Interviewer: The target is a bacterial NIL domain-containing protein: MKKRFYLTYPPELIKEPLIYQVGKLYKVVTNIRQSSISDKMAVVGLELEGEPGEIDKAVKFFSDKGVKVEPIELDIVE

The starting antibody Fv is: VH: QVQLVQSGAEVKKPGASVKVSCKAFGYTFTAFFIHWVRQAPGQGLEWVGWILPNIDLTNYAQKFQGRVTMTRDTSISTAYMELSRLRSDDTAVYYCARLTNDEEDEFIWGQGTMVTVSS VL: DIQMTQSPSSVSASVGDRVTIACRASESVNNKLNWYQQRPGKAPQLLIYAASNLDSGVPSRFSGSGSGTDFTLTINSLQPEDFATYYCQQRAYDPLTFGGGTKLEIK

The predicted pose of the binder on its target:
């Protein structure tokens, strides 16, 4: 299963290797789709691939660290 | 096909405002940042900022803080850039673009919108 | 802000020549460096992402190298369609910043 999320980091977490840690701790593959990083915040579009329960654990890890995690919504087509 | 289509050229007087639109086709509009980049005649490229359409989050270059507003309407997959208190040195082609991290997600530039500010 | 210094600002060359364009960042951008080609009156188009990866459909005569602060775009055996302006752009940190451009002209 693949799911995509926006991760919004507060300033104190920008330098922490959280995506690397998630890949080490849980049975998920991480893929950074886009990113915007400054000294004030980071916003990362992250794709997680794995079993649904492992994806849920990874999301909880980010949330517990204080990263705002928002799932990417359904397609808006014209 | 995946593309960004921008509104037409604008001619403005100093002190006025301009609002440029950028309509996305062929991809999930809310899944990607939309960047705005401008290019004065005969000059290089200058980043103005980005909007993340899903949550209406923005980030502007310091030079444009207080003069630029980026918005979107997700119901029509359209991003907007409004620049106020225009000066002659704001004369440029304004591009919207999807600038991504990896090879799976195509980089896409709009065709550009010429904004001319003349007294 | 990360300043991107591109050199030369212009180069005059003939079809078949090899051209090298340099780009230097004021701080490390790791491999987060893109190269764009821009033809007159057109939007920029991606050539190379992540310092060395060719975008889909880009001819193999283009290559990119470098990491950290020093980057190079090389064009082997110039073709008539390669006469354009080239920009490097870092994407490691906001604000995103571009090199000043290198105009490649026919000799």
């Amino acid at each position: 299963m693949k799911k995509r999320f926006y991760l919004t980091y507060p300033p104190e977490l920008i330098k922490e290797p959280l995506i690397y840690q998630v890949g080490k701790l849980y049975k998920v593959v991480t893929n950074i789709r886009q990113s915007s990083i400054s000294d004030k915040m980071a916003v990362v579009g992250l794709e997680l691939e794995g079993e649904p329960g492992e994806i849920d654990k990874a999301v909880k890890f980010f949330s517990d660290k204080g990263v705002k995690v928002e799932p990417i919504e359904l397609d808006i087509v014209e | 096909q995946v593309q960004l289509v921008q509104s037409g050229a604008e001619v403005k007087k100093p002190g006025a405002s301009v609002k440029v639109s950028c309509k996305a086709f062929g991809y999930t509009f809310t899944a990607f940042f939309i960047h705005w980049v401008r290019q004065a005649p005969g000059q290089g490229l200058e980043w103005v900022g980005w909007i993340l359409p899903n949550i209406d989050l923005t980030n502007y270059a310091q030079k444009f803080q207080g003069r630029v507003t980026m918005t979107r309407d997700t119901s029509i997959s359209t991003a907007y850039m409004e620049l106020s208190r225009l000066r002659s040195d704001d004369t440029a082609v304004y591009y919207c673009a999807r600038l991504t991290n990896d090879e799976e997600d195509e980089f896409i530039w709009g065709q550009g919108t010429m904004v001319t500010v003349s007294s | 802000d990360i300043q991107m210094t591109q050199s030369p600002s212009s180069v005059s060359a003939s079809v078949g020549d090899r051209v090298t364009i340099a780009c230097r960042a004021s701080e490390s951008v790791n491999n987060k460096l893109n190269w764009y080609q821009q033809r007159p009156g057109k939007a920029p188009q991606l050539l190379i992402y992540a310092a060395s990866n060719l975008d889909s459909g880009v001819p193999s005569r283009f290559s990119g190298s470098g990491s950290g602060t020093d980057f190079t775009l090389t064009i082997n055996s110039l073709q008539p369609e390669d006469f354009a302006t080239y920009y490097c752009q870092q994407r490691a940190y906001d604000p995103l910043t571009f090199g000043g451009g290198t105009k490649l002209e026919i000799k």

Every structure and binding verdict here comes from computation, not experiment.

Numbering sequentially along each chain, what happens to binding with heavy T28N, heavy N59K and light Y93V?

Designer: It is predicted to get far weaker. Heavy Thr28 originally hydrogen-bonds to target Asp75, heavy Asn59 grazes target Ser36, and light Tyr93 rests on target Ile37. The variant has no reliable pose, so its new contacts are unknown.

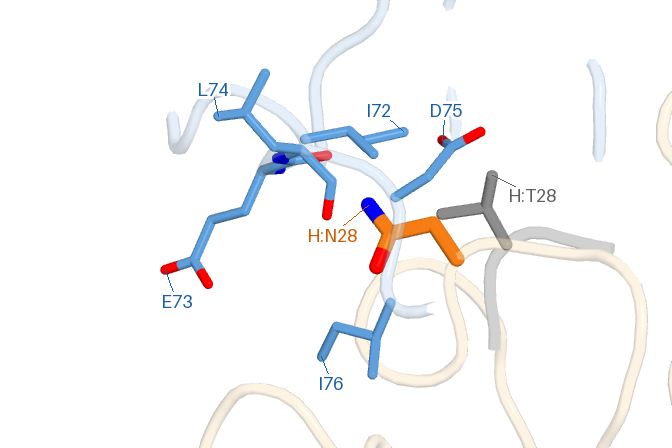
Heavy T28N overlaid on the earlier pose near target Asp75, with the old side chain gray, the new one orange and target residues blue. Only one of the repeated predictions is pictured each time, with dashes for its possible hydrogen bonds; some don't hold up in repeat predictions, and the text doesn't count them.

Interviewer: Heavy F32P, heavy F33Q and light Y93E: keep or toss?

Designer: Toss; predicted binding worsens greatly, with no dependable placement. Proline may distort the heavy Phe32 backbone that bonds to target Tyr6, while glutamine removes the heavy Phe33 ring covering target Gln34, Ser36 and Val43.

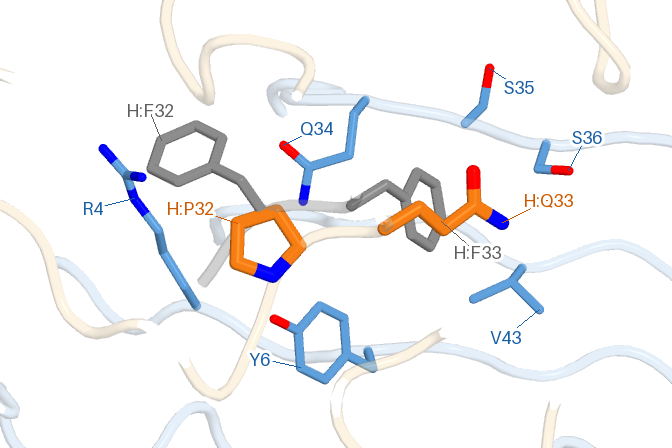
Heavy F32P and F33Q overlaid near target Tyr6, Gln34 and Val43.

Interviewer: Do heavy A31M, W50L and N101T make a weaker binder?

Designer: Yes, far weaker in the prediction. Leucine cannot reproduce heavy Trp50's hydrogen bond to target Ser36, and threonine may disturb heavy Asn101's bonds to the target backbone at Arg33 and Ser35. Without a trustworthy pose, both explanations are guesses.

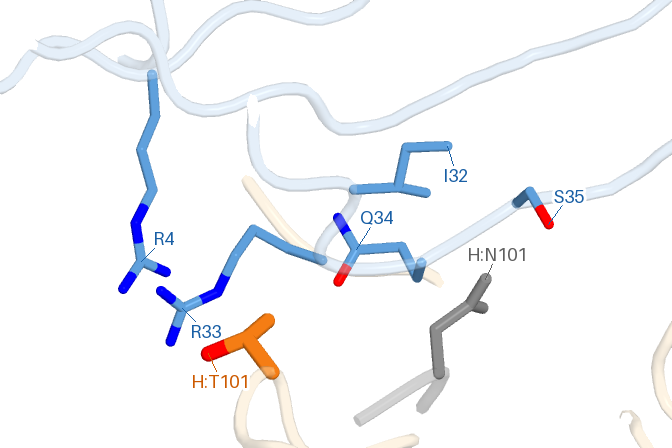
Heavy N101T overlaid near target Arg33, Gln34 and Ser35.

Interviewer: After heavy T28R, F33Y and L52I, does binding go down?

Designer: Yes, modelled binding drops sharply, and the start remains the incumbent. Heavy Phe33 lies against target Val43 and heavy Leu52 against target Tyr6. An added hydroxyl or shifted branch might fit poorly there, but the new arrangement is too uncertain to tell.

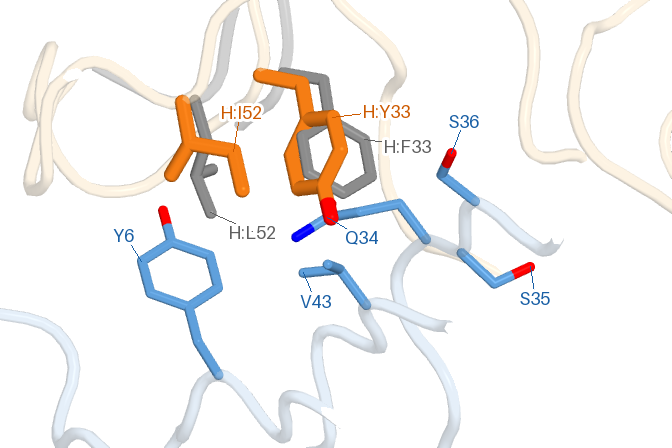
Heavy F33Y and L52I overlaid near target Tyr6 and Val43.

Interviewer: What happens with heavy N54I, heavy N101F and light D94E?

Designer: Predicted binding improves, making this the incumbent. Heavy Phe101 gives up asparagine's hydrogen bonds and spreads across target Arg4, Tyr6, Arg33, Gln34, Gly45, Ile72 and Leu74. A ring plausibly suits this patch, where glycine leaves room among aromatic and aliphatic neighbours.

Heavy position 54 moves from target Tyr6 to Glu70. Light Glu94 preserves the bonds to target Ser36 and Ile37 and adds packing against that serine. The pose shifts too, so no replacement earns sole credit.

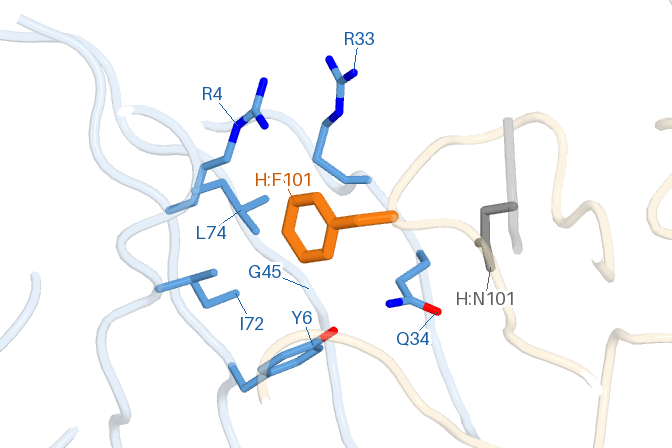
Heavy N101F among target Tyr6, Arg33, Gly45, Ile72 and Leu74.

Interviewer: Heavy F33N, F101D and E103W: keep or toss?

Designer: Toss; computed binding worsens. Heavy Asp101 makes no lasting contact, and heavy Asn33 trades broad packing for a hydrogen bond to target Gln34. Heavy Trp103, replacing a glutamate backbone-bonded to target Arg33, covers much of the vacated patch, but apparently cannot compensate.

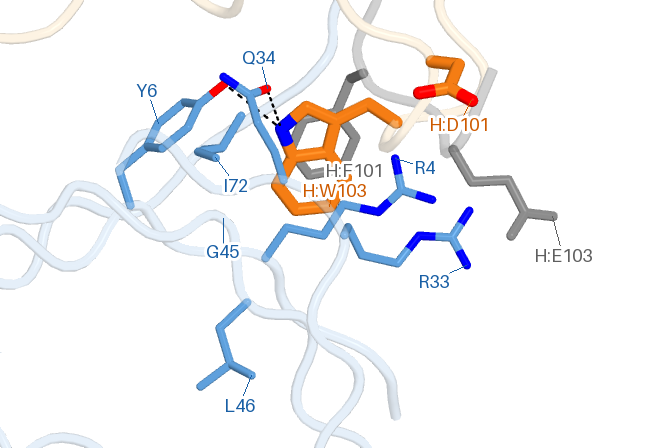
Heavy E103W and F101D near target Arg4, Tyr6 and Arg33.

Interviewer: Do heavy F33S, L52Y and D105E weaken binding?

Designer: Yes, it is predicted to be much weaker, with no settled pose. Serine is probably too small to replace heavy Phe33 across target Tyr6, Gln34, Ser36 and Val43, while tyrosine may crowd the spot where heavy Leu52 meets target Tyr6.

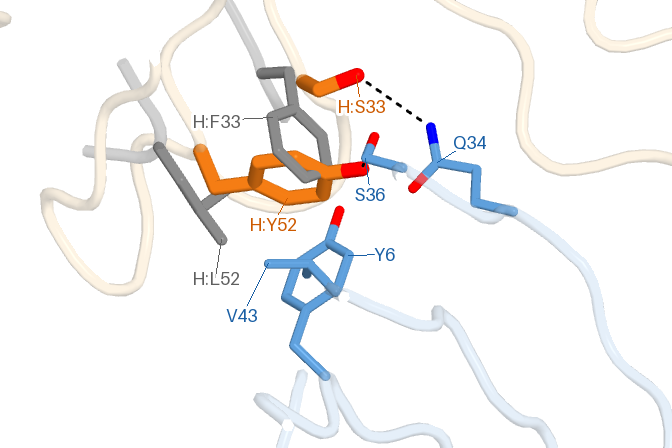
Heavy L52Y and F33S near target Tyr6, Ser36 and Val43.

Interviewer: After heavy W50L, heavy L52F and light R91T, does binding fall?

Designer: Yes, steeply, by the prediction. Heavy Trp50 both bonds to target Ser36 and covers target Met41 and Val43, a double role leucine is unlikely to fill. Light Arg91 only brushes target Ser35. The variant cannot be placed reliably, so the cause stays open.

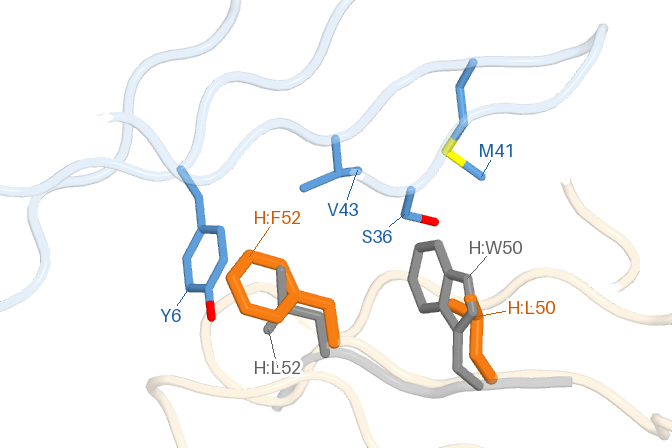
Heavy W50L and L52F overlaid near target Tyr6, Ser36 and Met41.

Interviewer: What happens if we go with heavy I54F, I55R and F101Y?

Designer: Modelled binding gets weaker. Heavy Phe54 adds contact with target Tyr6. Heavy Arg55 turns packing against target Glu70 into a salt bridge, but approaches the like-charged target Lys68. Heavy Tyr101 touches only target Ile32 and Arg33, suggesting its hydroxyl fits poorly where phenylalanine sits.

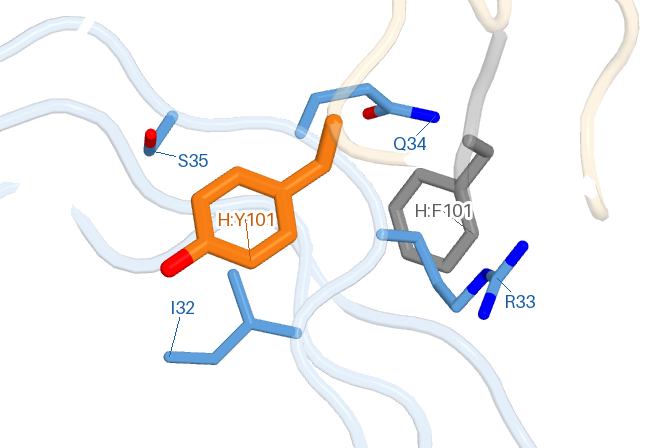
Heavy F101Y beside target Ile32 and Arg33.

Interviewer: Heavy A31S, heavy D105Y and light Y93I: keep or toss?

Designer: Keep; predicted binding improves greatly, and this becomes the incumbent. Heavy Ser31 retains the backbone bond to target Tyr6. Heavy position 105 skims target Ser35 instead of Gln34, and light position 93 shifts from target Ile37 to Ser38. Heavy Asp102 even loses its salt bridge to target Arg33. These contacts do not explain so large a gain.

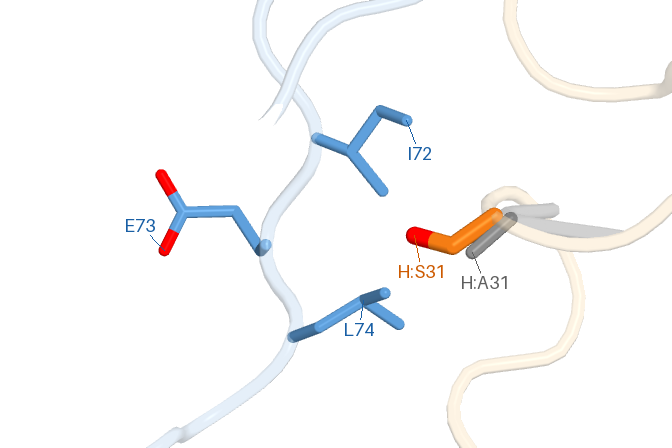
Heavy A31S near target Ile72, Glu73 and Leu74.

Interviewer: Do heavy S31M, I55T and N59L make it a weaker binder?

Designer: Yes, weaker as computed. Heavy Met31 adds packing against target Ile72, Glu73 and Ile76, while heavy positions 55 and 59 keep their partners, target Glu70 and Met41. However, heavy Phe32 leaves target Leu74, and heavy Phe101 leaves target Arg4. The added bulk may unsettle its neighbours.

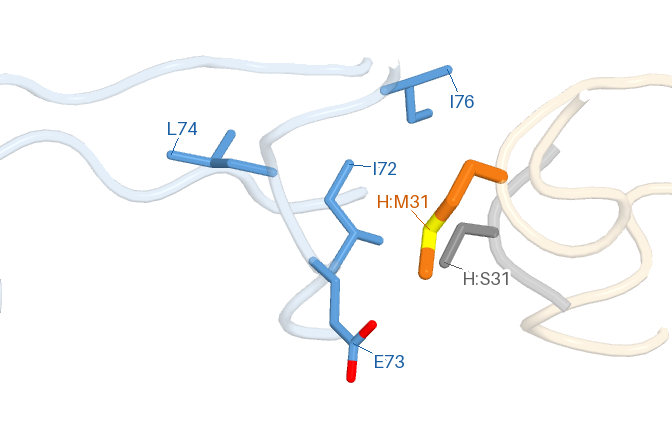
Heavy S31M beside target Ile72, Glu73 and Ile76.

Interviewer: After heavy L52M, heavy E103W and light E94N, does binding go down?

Designer: Yes, predicted binding falls a long way, and no convincing pose emerges. Heavy Glu103 and light Glu94 pair backbone to backbone with target Arg33 and Ile37, respectively, and those pairings may be disturbed. Tryptophan might also compete with heavy Phe101 for its patch.

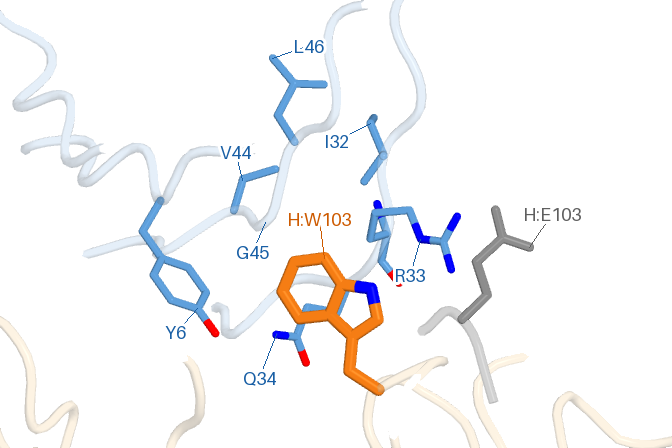
Heavy E103W overlaid near target Tyr6, Arg33 and Gly45.

Interviewer: What happens with heavy T28R and light D55H?

Designer: Binding is predicted to improve, so this step supplies the new incumbent. Heavy Arg28 lies against target Glu73, which threonine scarcely reaches, and a long, positive side chain plausibly suits that acidic loop. Light position 55 has no persistent target contact before or after. Arginine is the likelier contributor, though it is not isolated.

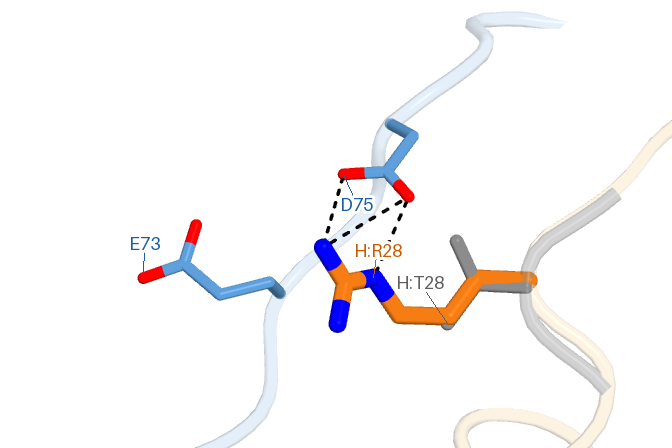
Heavy T28R near target Glu73 and Asp75.

Interviewer: Heavy F32M, heavy F101I and light E94Y: keep or toss?

Designer: Toss; modelled binding is far worse. Heavy Met32 only grazes target Leu74, where phenylalanine packs. Heavy Ile101 no longer reaches target Arg33, Gly45 or Leu74. Backbone bonds also vanish between light position 94 and target Ile37, and between heavy Glu103 and target Arg33. A new salt bridge from heavy Arg28 to target Glu73 apparently cannot offset this.

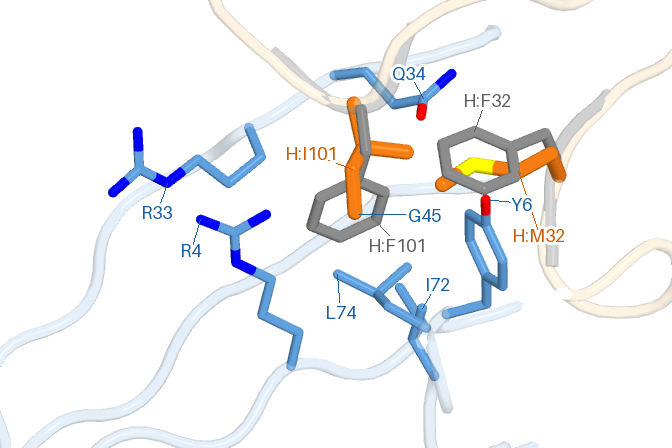
Heavy F101I and F32M near target Tyr6, Ile72 and Leu74.

Interviewer: Do heavy S31Y, L99G and T100I weaken binding?

Designer: Yes, the predicted loss is large. Heavy Tyr31 gains packing against target Ile72 and Glu73 but loses serine's hydrogen bond to that glutamate's backbone, and heavy Arg28 loses its packing there too. Heavy Leu99 and Thr100 hardly touch target Gln34, so their replacements may act through loop shape or flexibility.

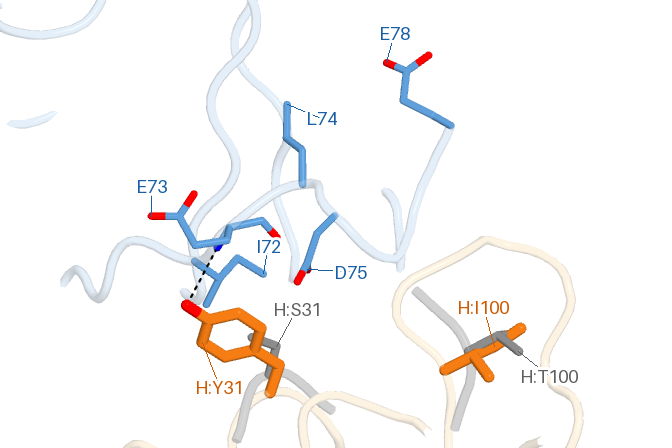
Heavy S31Y and T100I with target Ile72, Glu73 and Leu74.

Interviewer: Which design is best overall?

Designer: The incumbent, carrying heavy T28R, A31S, N54I, N101F and D105Y with light D55H, Y93I and D94E. It has a confidently modelled interface and is predicted to bind far better than the start.

Its sequence is: VH: QVQLVQSGAEVKKPGASVKVSCKAFGYRFTSFFIHWVRQAPGQGLEWVGWILPIIDLTNYAQKFQGRVTMTRDTSISTAYMELSRLRSDDTAVYYCARLTFDEEYEFIWGQGTMVTVSS VL: DIQMTQSPSSVSASVGDRVTIACRASESVNNKLNWYQQRPGKAPQLLIYAASNLHSGVPSRFSGSGSGTDFTLTINSLQPEDFATYYCQQRAIEPLTFGGGTKLEIK

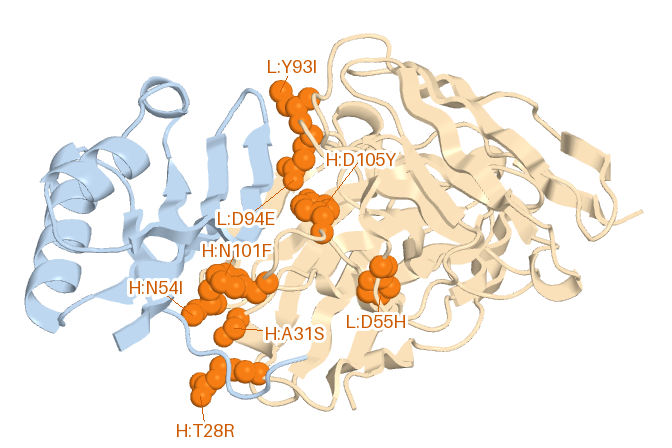
The final complex, with the target pale blue, the binder pale orange and side chains that differ from the start as orange spheres.

Interviewer: What does this target want from a binder?

Designer: The predictions favor aromatic cover over its strands: heavy Phe101 around target Tyr6, Gly45 and Ile72, heavy Phe33 over target Tyr6 and Val43, and heavy Trp50 bonding to target Ser36. Around them, they favor heavy Leu52 against target Tyr6, heavy Phe32 against target Leu74, and light Ile93, which ends up against target Ile37.

They also favor preserving the backbone pairing of heavy Glu103 with target Arg33 and light Glu94 with target Ile37. Beside target Glu73, small, polar heavy Ser31 and long, positive heavy Arg28 appear suitable.

Designs fare worse in the predictions when they replace those central rings, even with tyrosine, enlarge heavy position 31, or alter heavy Leu52. Because the replacements come in groups, each of these preferences is an inference.